# Side-chain edits in a minibinder against a bacterial cupin

A loop glutamate beside a proline marks the binding site on this target, a bacterial cupin type-2 domain-containing protein. The binder is a helical miniprotein of 72 residues. All structures and effects described here are computational predictions, unconfirmed by experiment.

Target sequence: MGYLVLNKLEQHEMTEGVKLRLISGDQMTMAFFHLAPGAVIPEHAHPNEQMGTVLKGSILLTIGGEEKTVAAGIVYRVPSNVPHSGRCLGVSSEVLEIFSPPREDLLQKFKIKKQP

Starting binder sequence: NSLTAAQLARMSKEEILDAVFAVQRRRREAGGSVEAAREELIRALEEADRQTSDPEKKRRYRTVIHMLETFA

Co-folded model of the target and the binder:
């Protein structure tokens, strides 16, 4: 309940060059990604609707076959079950993504409990 | 066409990742599912892993398999 300090949350490594901090409530999950230069997120899909933005750096994002370089000031939406992929460009990037319903798969993987 | 173990053996990790994206794009454009493309890629990497005794190549293939499994 209430307030969390992002830097006090545990950072987890998903794959090489892809780290995240997670916060989840009853209806949605926030994922704060840190991507190393050149990090890759292969094409995948999930039932969760996803919205996101780049906080720092830039990524090459493909959503439903449409490719765009995304940097600070650009927001994006991935509808439920739409294939998407990403590549971090030449500098590290920080990305916020929000999912609804919650990413139960990630909460289970990293043993994270939902916020009360 | 599917990636072969012989093709993968000649690739750097960066080249393998480029090939992964190319396969994913090609299967999507042909109307295939994300799941089918992922399974195809994992099978090809697992075969390449079985065919080599080079620990650096095994690490390379297993890293990409882990990426594909993580983002299912």
């Amino acid at each position: 309940m209430g307030y969390l300090v992002l830097n006090k949350l545990e950072q987890h490594e998903m794959t090489e060059g892809v780290k995240l901090r997670l916060i989840s409530g009853d209806q949605m999950t926030m994922a704060f990604f840190h991507l190393a230069p050149g990090a890759v997120i292969p094409e995948h899909a999930h039932p969760n609707e996803q919205m996101g933005t780049v906080l720092k750096g830039s990524i090459l994002l493909t959503i439903g076959g449409e490719e765009k370089t995304v940097a600070a000031g650009i927001v994006y939406r991935v509808p439920s079950n739409v294939p998407h992929s990403g590549r971090c460009l030449g500098v590290s990037s920080e990305v916020l993504e929000i999912f609804s319903p919650p990413r139960e798969d990630l909460l289970q993987k990293f043993k994270i409990k939902k916020q009360p | 066409n599917s990636l072969t173990a012989a093709q993968l053996a000649r690739m750097s990790k960066e080249e393998i990742l480029d090939a992964v994206f190319a396969v994913q794009r090609r299967r999507r454009e042909a109307g295939g599912s994300v799941e089918a493309a992922r399974e195809e890629l994992i099978r090809a990497l697992e075969e390449a892993d079985r065919q080599t005794s080079d620990p650096e190549k095994k690490r390379r293939y297993r890293t990409v398999i882990h990426m594909l499994e993580t983002f299912a």

Binder helix 2 runs across target V40, E43 and R87, while helix 3 meets target H44 and P83. Helix 4 and the following loop cover target M14, T15, E16 and P42. Each variant is made from and compared with the baseline, the best design so far.

## Helix 2 along target V40, E43 and R87

D18N+F21Y+Q24N gives a much poorer predicted binder. In the baseline, D18 forms a salt bridge with target R87, F21 lies against target V40, S85 and R87, and Q24 hydrogen-bonds to the target E43 backbone. The variant has no reliable pose, and the effects of the lost charge, added hydroxyl and shorter amide cannot be separated.

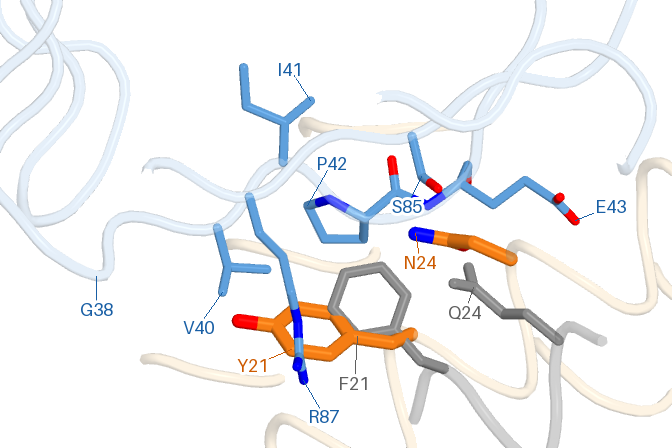
F21Y and Q24N laid onto the baseline pose, with old side chains gray, new ones orange, and target residues including V40, E43 and R87 blue. In every panel, a dashed line is a polar contact in that particular model; the text follows the consensus of the predictions, so the two can differ.

L17R also makes a far poorer predicted binder. Arginine touches target V40 as leucine does, but the pose shifts: binder D18 loses target R87, and binder F21 moves from target V40 and S85 to P42. A positive charge may be ill suited to this nonpolar patch near a target arginine.

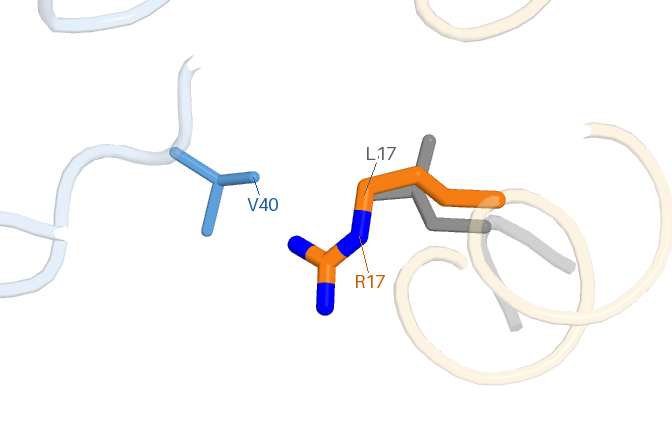
L17R beside target V40, with the old binder laid onto the new pose.

With R28T, the design is a much poorer predicted binder. Arginine's salt bridge and packing with target E43 give way to a hydrogen bond, and binder M67 leaves target P42. A short, neutral side chain seems an inadequate partner for this carboxylate.

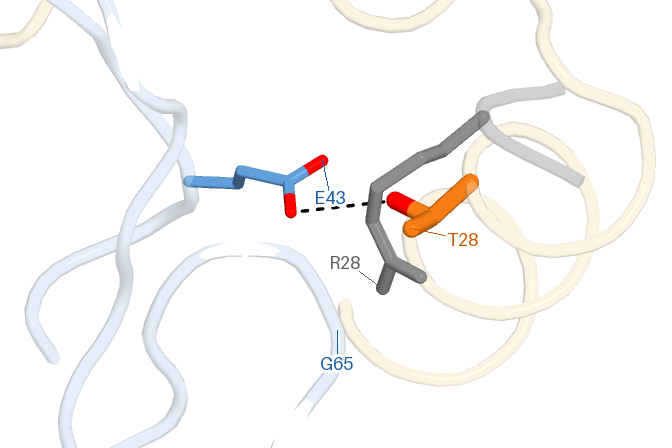
R28T with target E43 and G65.

## The shared face of helices 2 and 4

L17A+F21L+H66K leaves predicted binding about the same, and the baseline stands. Both smaller helix 2 residues still reach target V40, though L21 gives up target S85 and R87. On helix 4, lysine only grazes target T15, where histidine rests. New contacts, from binder M67 to target V40 and from binder T70 to the target M14 backbone, may compensate.

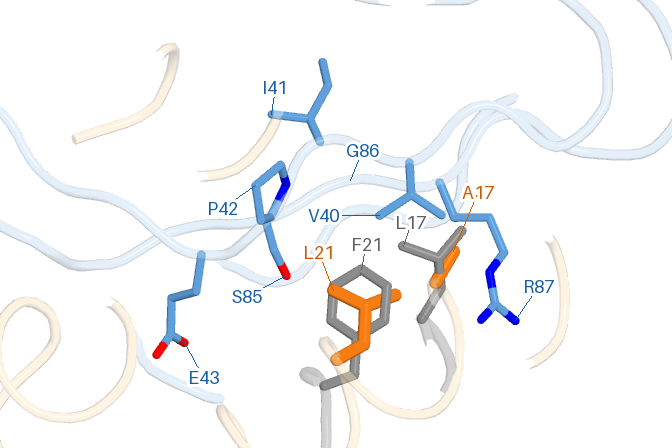
F21L and L17A near target V40, S85 and R87.

F21L+T63V+M67A yields a better predicted binder and becomes the baseline. L21 keeps only target V40, V63 retains threonine's packing against target E16, and A67 holds target P42 while releasing T15. Binder R59 gains a salt bridge to target E16, and binder H66 a hydrogen bond to target T15, which binder T70 and F71 leave. Smaller side chains may let the helices settle differently, but no single edit can be credited.

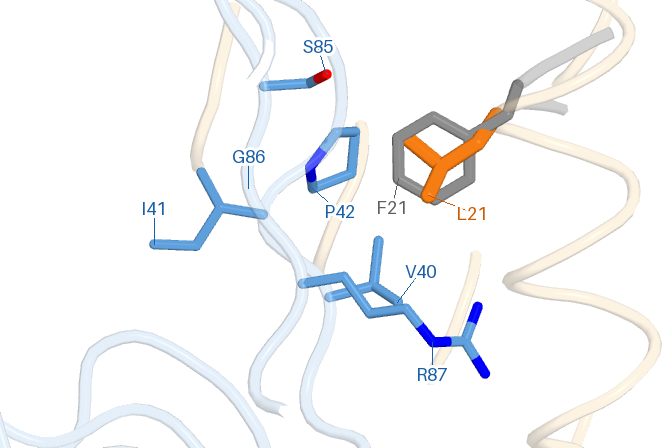
F21L with target V40, P42, S85 and R87.

The Q24R+L68V+F71W variant is a much poorer predicted binder. Baseline Q24 bonds to the target E43 backbone, L68 rests on target P42, and loop residue F71 fits among target M14, I41, P42 and H44. The variant cannot be placed with confidence, so crowding by the larger arginine or tryptophan is only one possible cause.

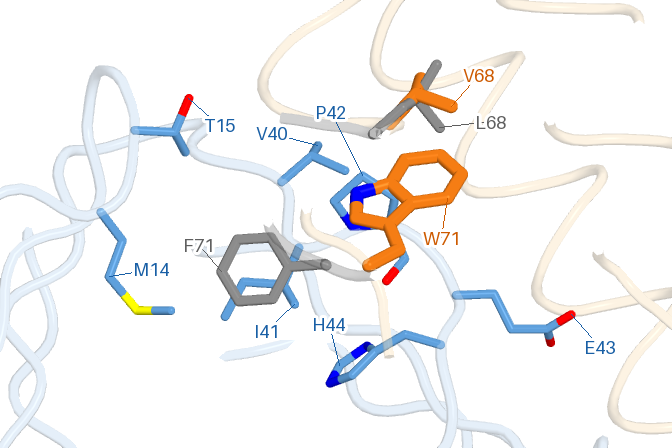
F71W and L68V laid onto the baseline pose, near target M14, I41, P42 and H44.

A5V+L21M+A67M produces a poorer predicted binder. Position 5, on helix 1, makes no lasting target contact either way. M21 adds target S85, and M67 adds target T15 and V40, but binder H66 loses its hydrogen bond to T15. More extensive packing from flexible methionines apparently need not mean a better fit.

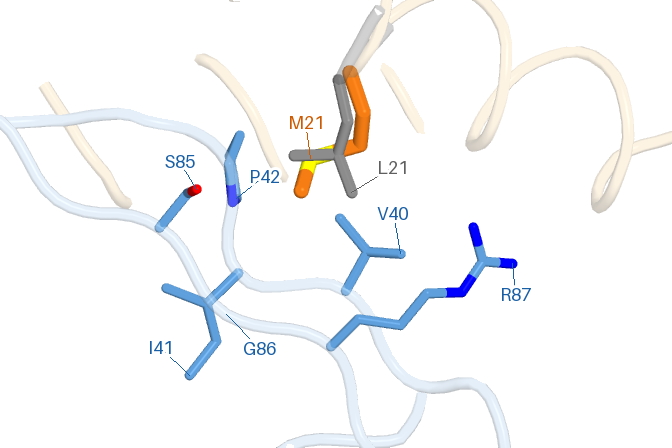
L21M near target V40 and S85.

Q24S alone makes a far poorer predicted binder. Glutamine lies against target P42 and E43 and hydrogen-bonds to the E43 backbone, whereas the serine variant has no dependable pose. Serine can form hydrogen bonds too, but is probably too short to span this gap.

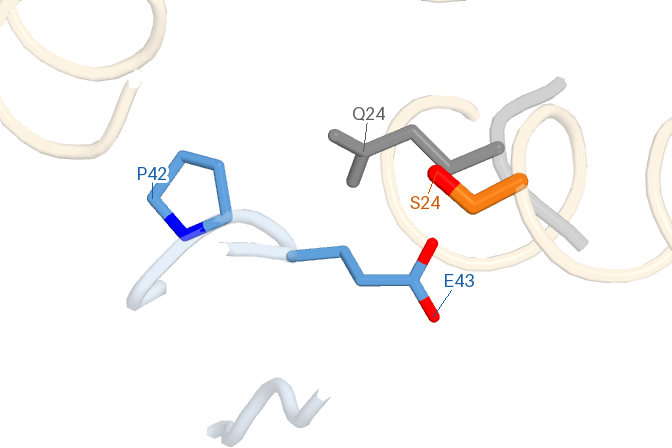
Q24S beside target P42 and E43.

K13R+L21S+V63N results in a much poorer predicted binder. On helix 2, R13 preserves lysine's salt bridge to target E16, but S21 no longer reaches target V40. N63 replaces packing on E16 with a hydrogen bond, while binder R59 and H66 lose their polar links to the target. Lost nonpolar cover on V40 and competition around E16 are both plausible causes.

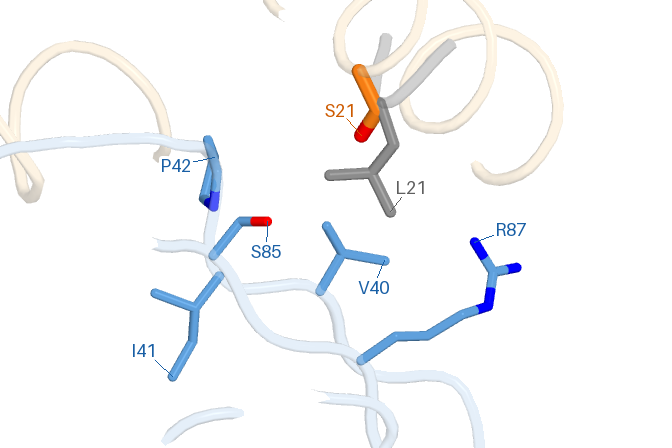
L21S with target V40, P42 and S85.

L17Q+A67Q+A72S is a poorer predicted binder. Q17 still meets target V40, Q67 adds target T15 to P42, and terminal residue 72 continues to skim target H44 and A45. These contacts do not explain the decline, though burying polar amides may carry a cost.

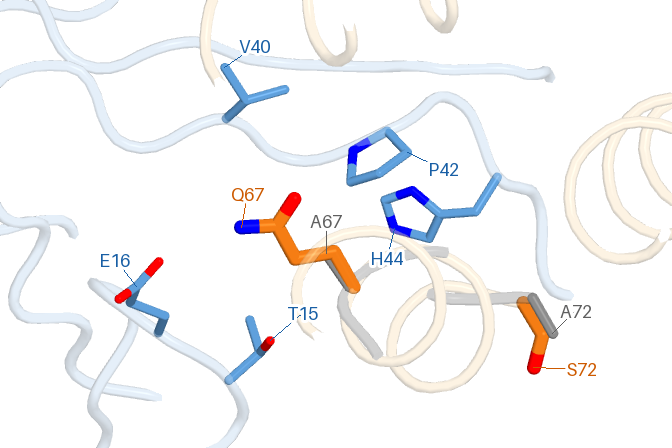
A67Q and A72S near target T15, P42 and H44.

V63A gives a comparable predicted binder and is not kept. Valine leans on target E16, whereas alanine only brushes target T15 and E16, which suggests that this packing contributes little.

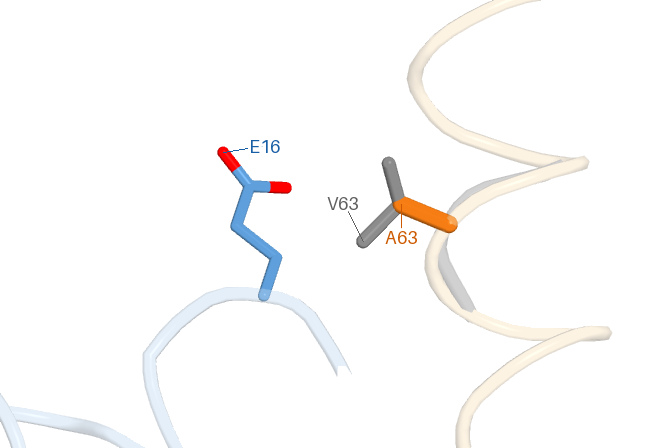
V63A beside target E16.

## Charged contacts at target E16, E43 and R87

D18A+Q24L+R59A makes a far poorer predicted binder. The edits remove the groups that form salt bridges with target R87 and E16, along with the amide that bonds to the target E43 backbone. No reliable pose emerges, and the share of each loss is unknown.

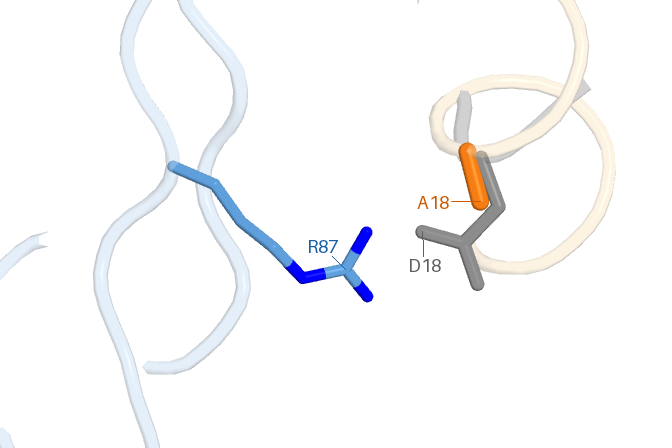
D18A laid onto the baseline pose, beside target R87.

R28K yields a much poorer predicted binder despite keeping the charge. Arginine packs and pairs with target E43, but lysine hardly reaches target E43 or P83, and binder V34 on helix 3 loses target H44. Together with R28T, this suggests that the site needs arginine's length and broad guanidinium group.

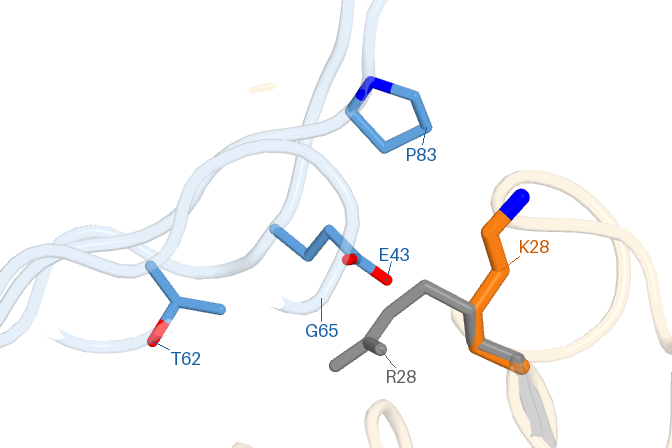
R28K with target E43 and P83.

With R28I+F71M+A72I, the design is again a much poorer predicted binder, and its placement is uncertain. The binder loses its charged partner for target E43 and its aromatic ring against target M14, I41, P42 and H44, while its lightly touching last residue grows. Given the other edits at binder position 28, losing arginine could be enough.

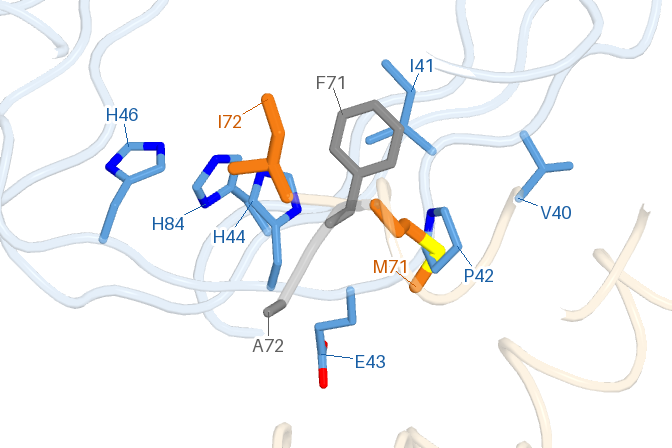
F71M and A72I laid onto the baseline pose, near target I41, P42 and H44.

## Helix 2 and its periphery

L17W gives a better predicted binder and is carried forward. Leucine contacts target V40, while tryptophan covers both V40 and P42. Aromatic rings often pack well against proline, and this wider nonpolar contact may outweigh the loss of the hydrogen bond from binder H66 to target T15.

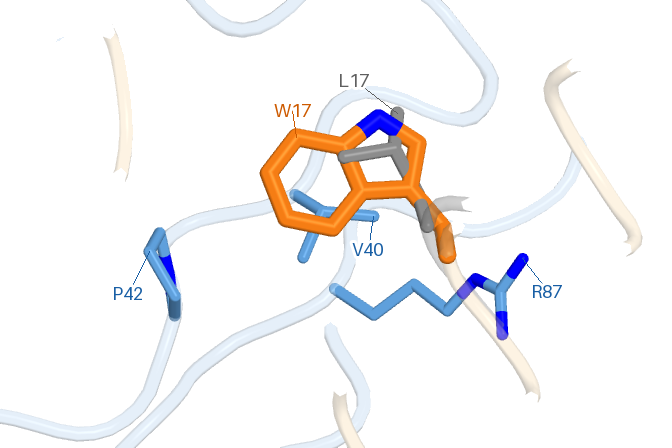
L17W with target V40, P42 and R87.

A36G leaves predicted binding essentially unchanged and is not adopted. Neither residue at this helix 3 position makes steady contact with the target, and glycine's tendency to loosen helices has no evident effect.

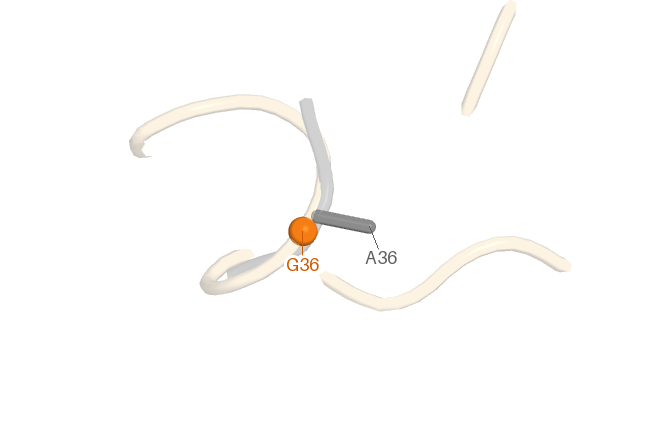
A36G, with no target residue near enough to be drawn.

The E14A variant is a similar predicted binder, so the baseline remains. Glutamate and alanine alike sit at the fringe of target R87, suggesting that this helix 2 charge adds little. Binder H66 regains its hydrogen bond to target T15 without a net benefit.

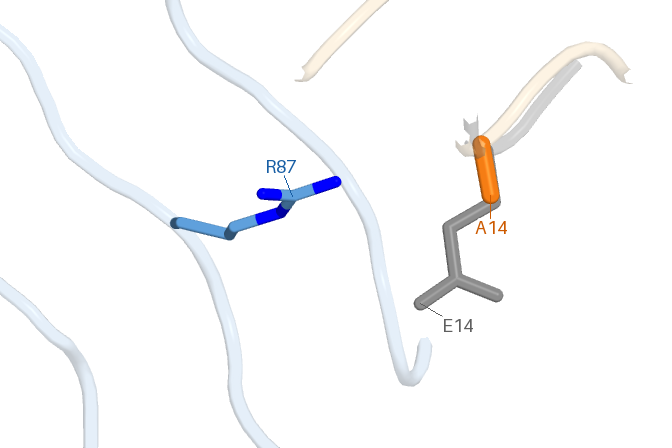
E14A near target R87.

Q24H produces a far poorer predicted binder. Histidine keeps both the packing on target E43 and the hydrogen bond to its backbone, so the contacts offer no explanation. The rigid ring may reproduce glutamine's geometry imperfectly.

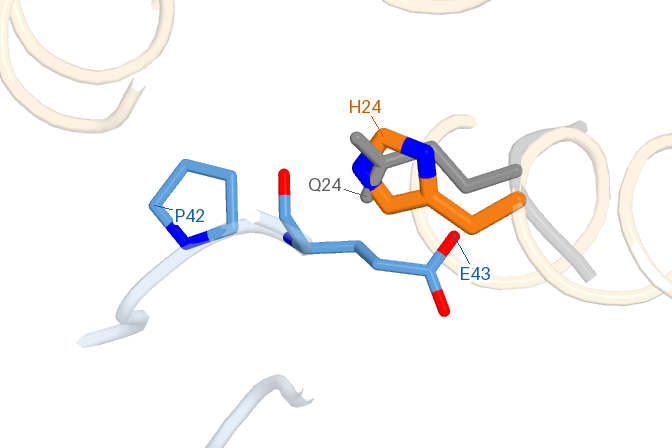
Q24H beside target P42 and E43.

W17R+A22R+R43A makes a poorer predicted binder. R17 retains target V40 but loses P42, and binder A67 leaves target T15, although binder V34, H66 and T70 gain contacts. Binder positions 22 and 43, on helices 2 and 3, have no steady target contact before or after. The earlier single edits point to position 17 as the likely cause, though this variant does not isolate it.

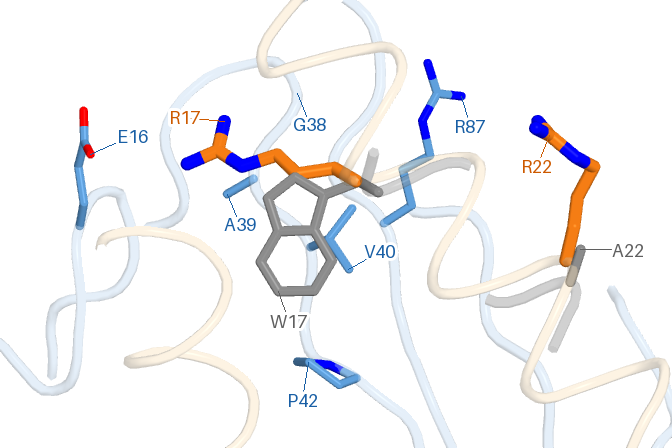
W17R and A22R near target V40, P42 and R87.

## The interface as a whole

The best design overall carries L17W+F21L+T63V+M67A. It is a much better predicted binder than the start, with a confidently modelled interface.

Final binder sequence: NSLTAAQLARMSKEEIWDAVLAVQRRRREAGGSVEAAREELIRALEEADRQTSDPEKKRRYRVVIHALETFA

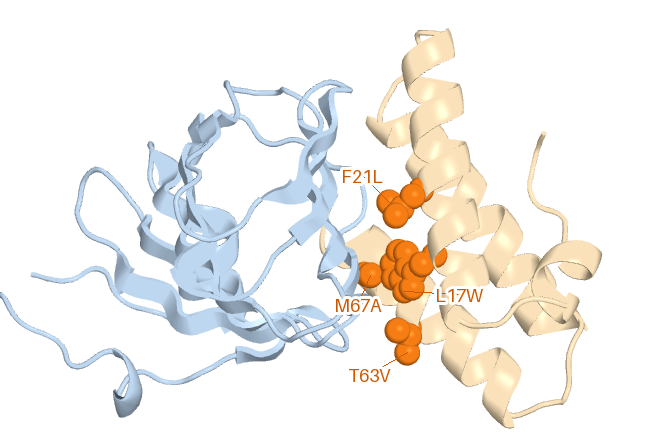
The final complex, with the target pale blue, the binder pale orange, and side chains that differ from the start as orange spheres.

The predictions favor precise polar partners for target E43: glutamine at binder position 24 for its backbone and arginine at 28 for its carboxylate. Every replacement tried at either position fares far worse, even those that preserve the charge or hydrogen bond.

Over target V40 and P42, they favor nonpolar cover, most clearly tryptophan at binder position 17. Binder L21, V63 and A67 are favored as a set, with alanine also tolerated at 63. Binder K13 and D18 pair with target E16 and R87, and binder L68 and F71 pack around target P42, but no variant tests these residues alone. Binder positions 14 and 36 accept the smaller residues tried.

The predictions argue against arginine at binder position 17, and against combinations that put polar residues or methionines at 21 and 67. Added contacts alone are no assurance of a better predicted binder.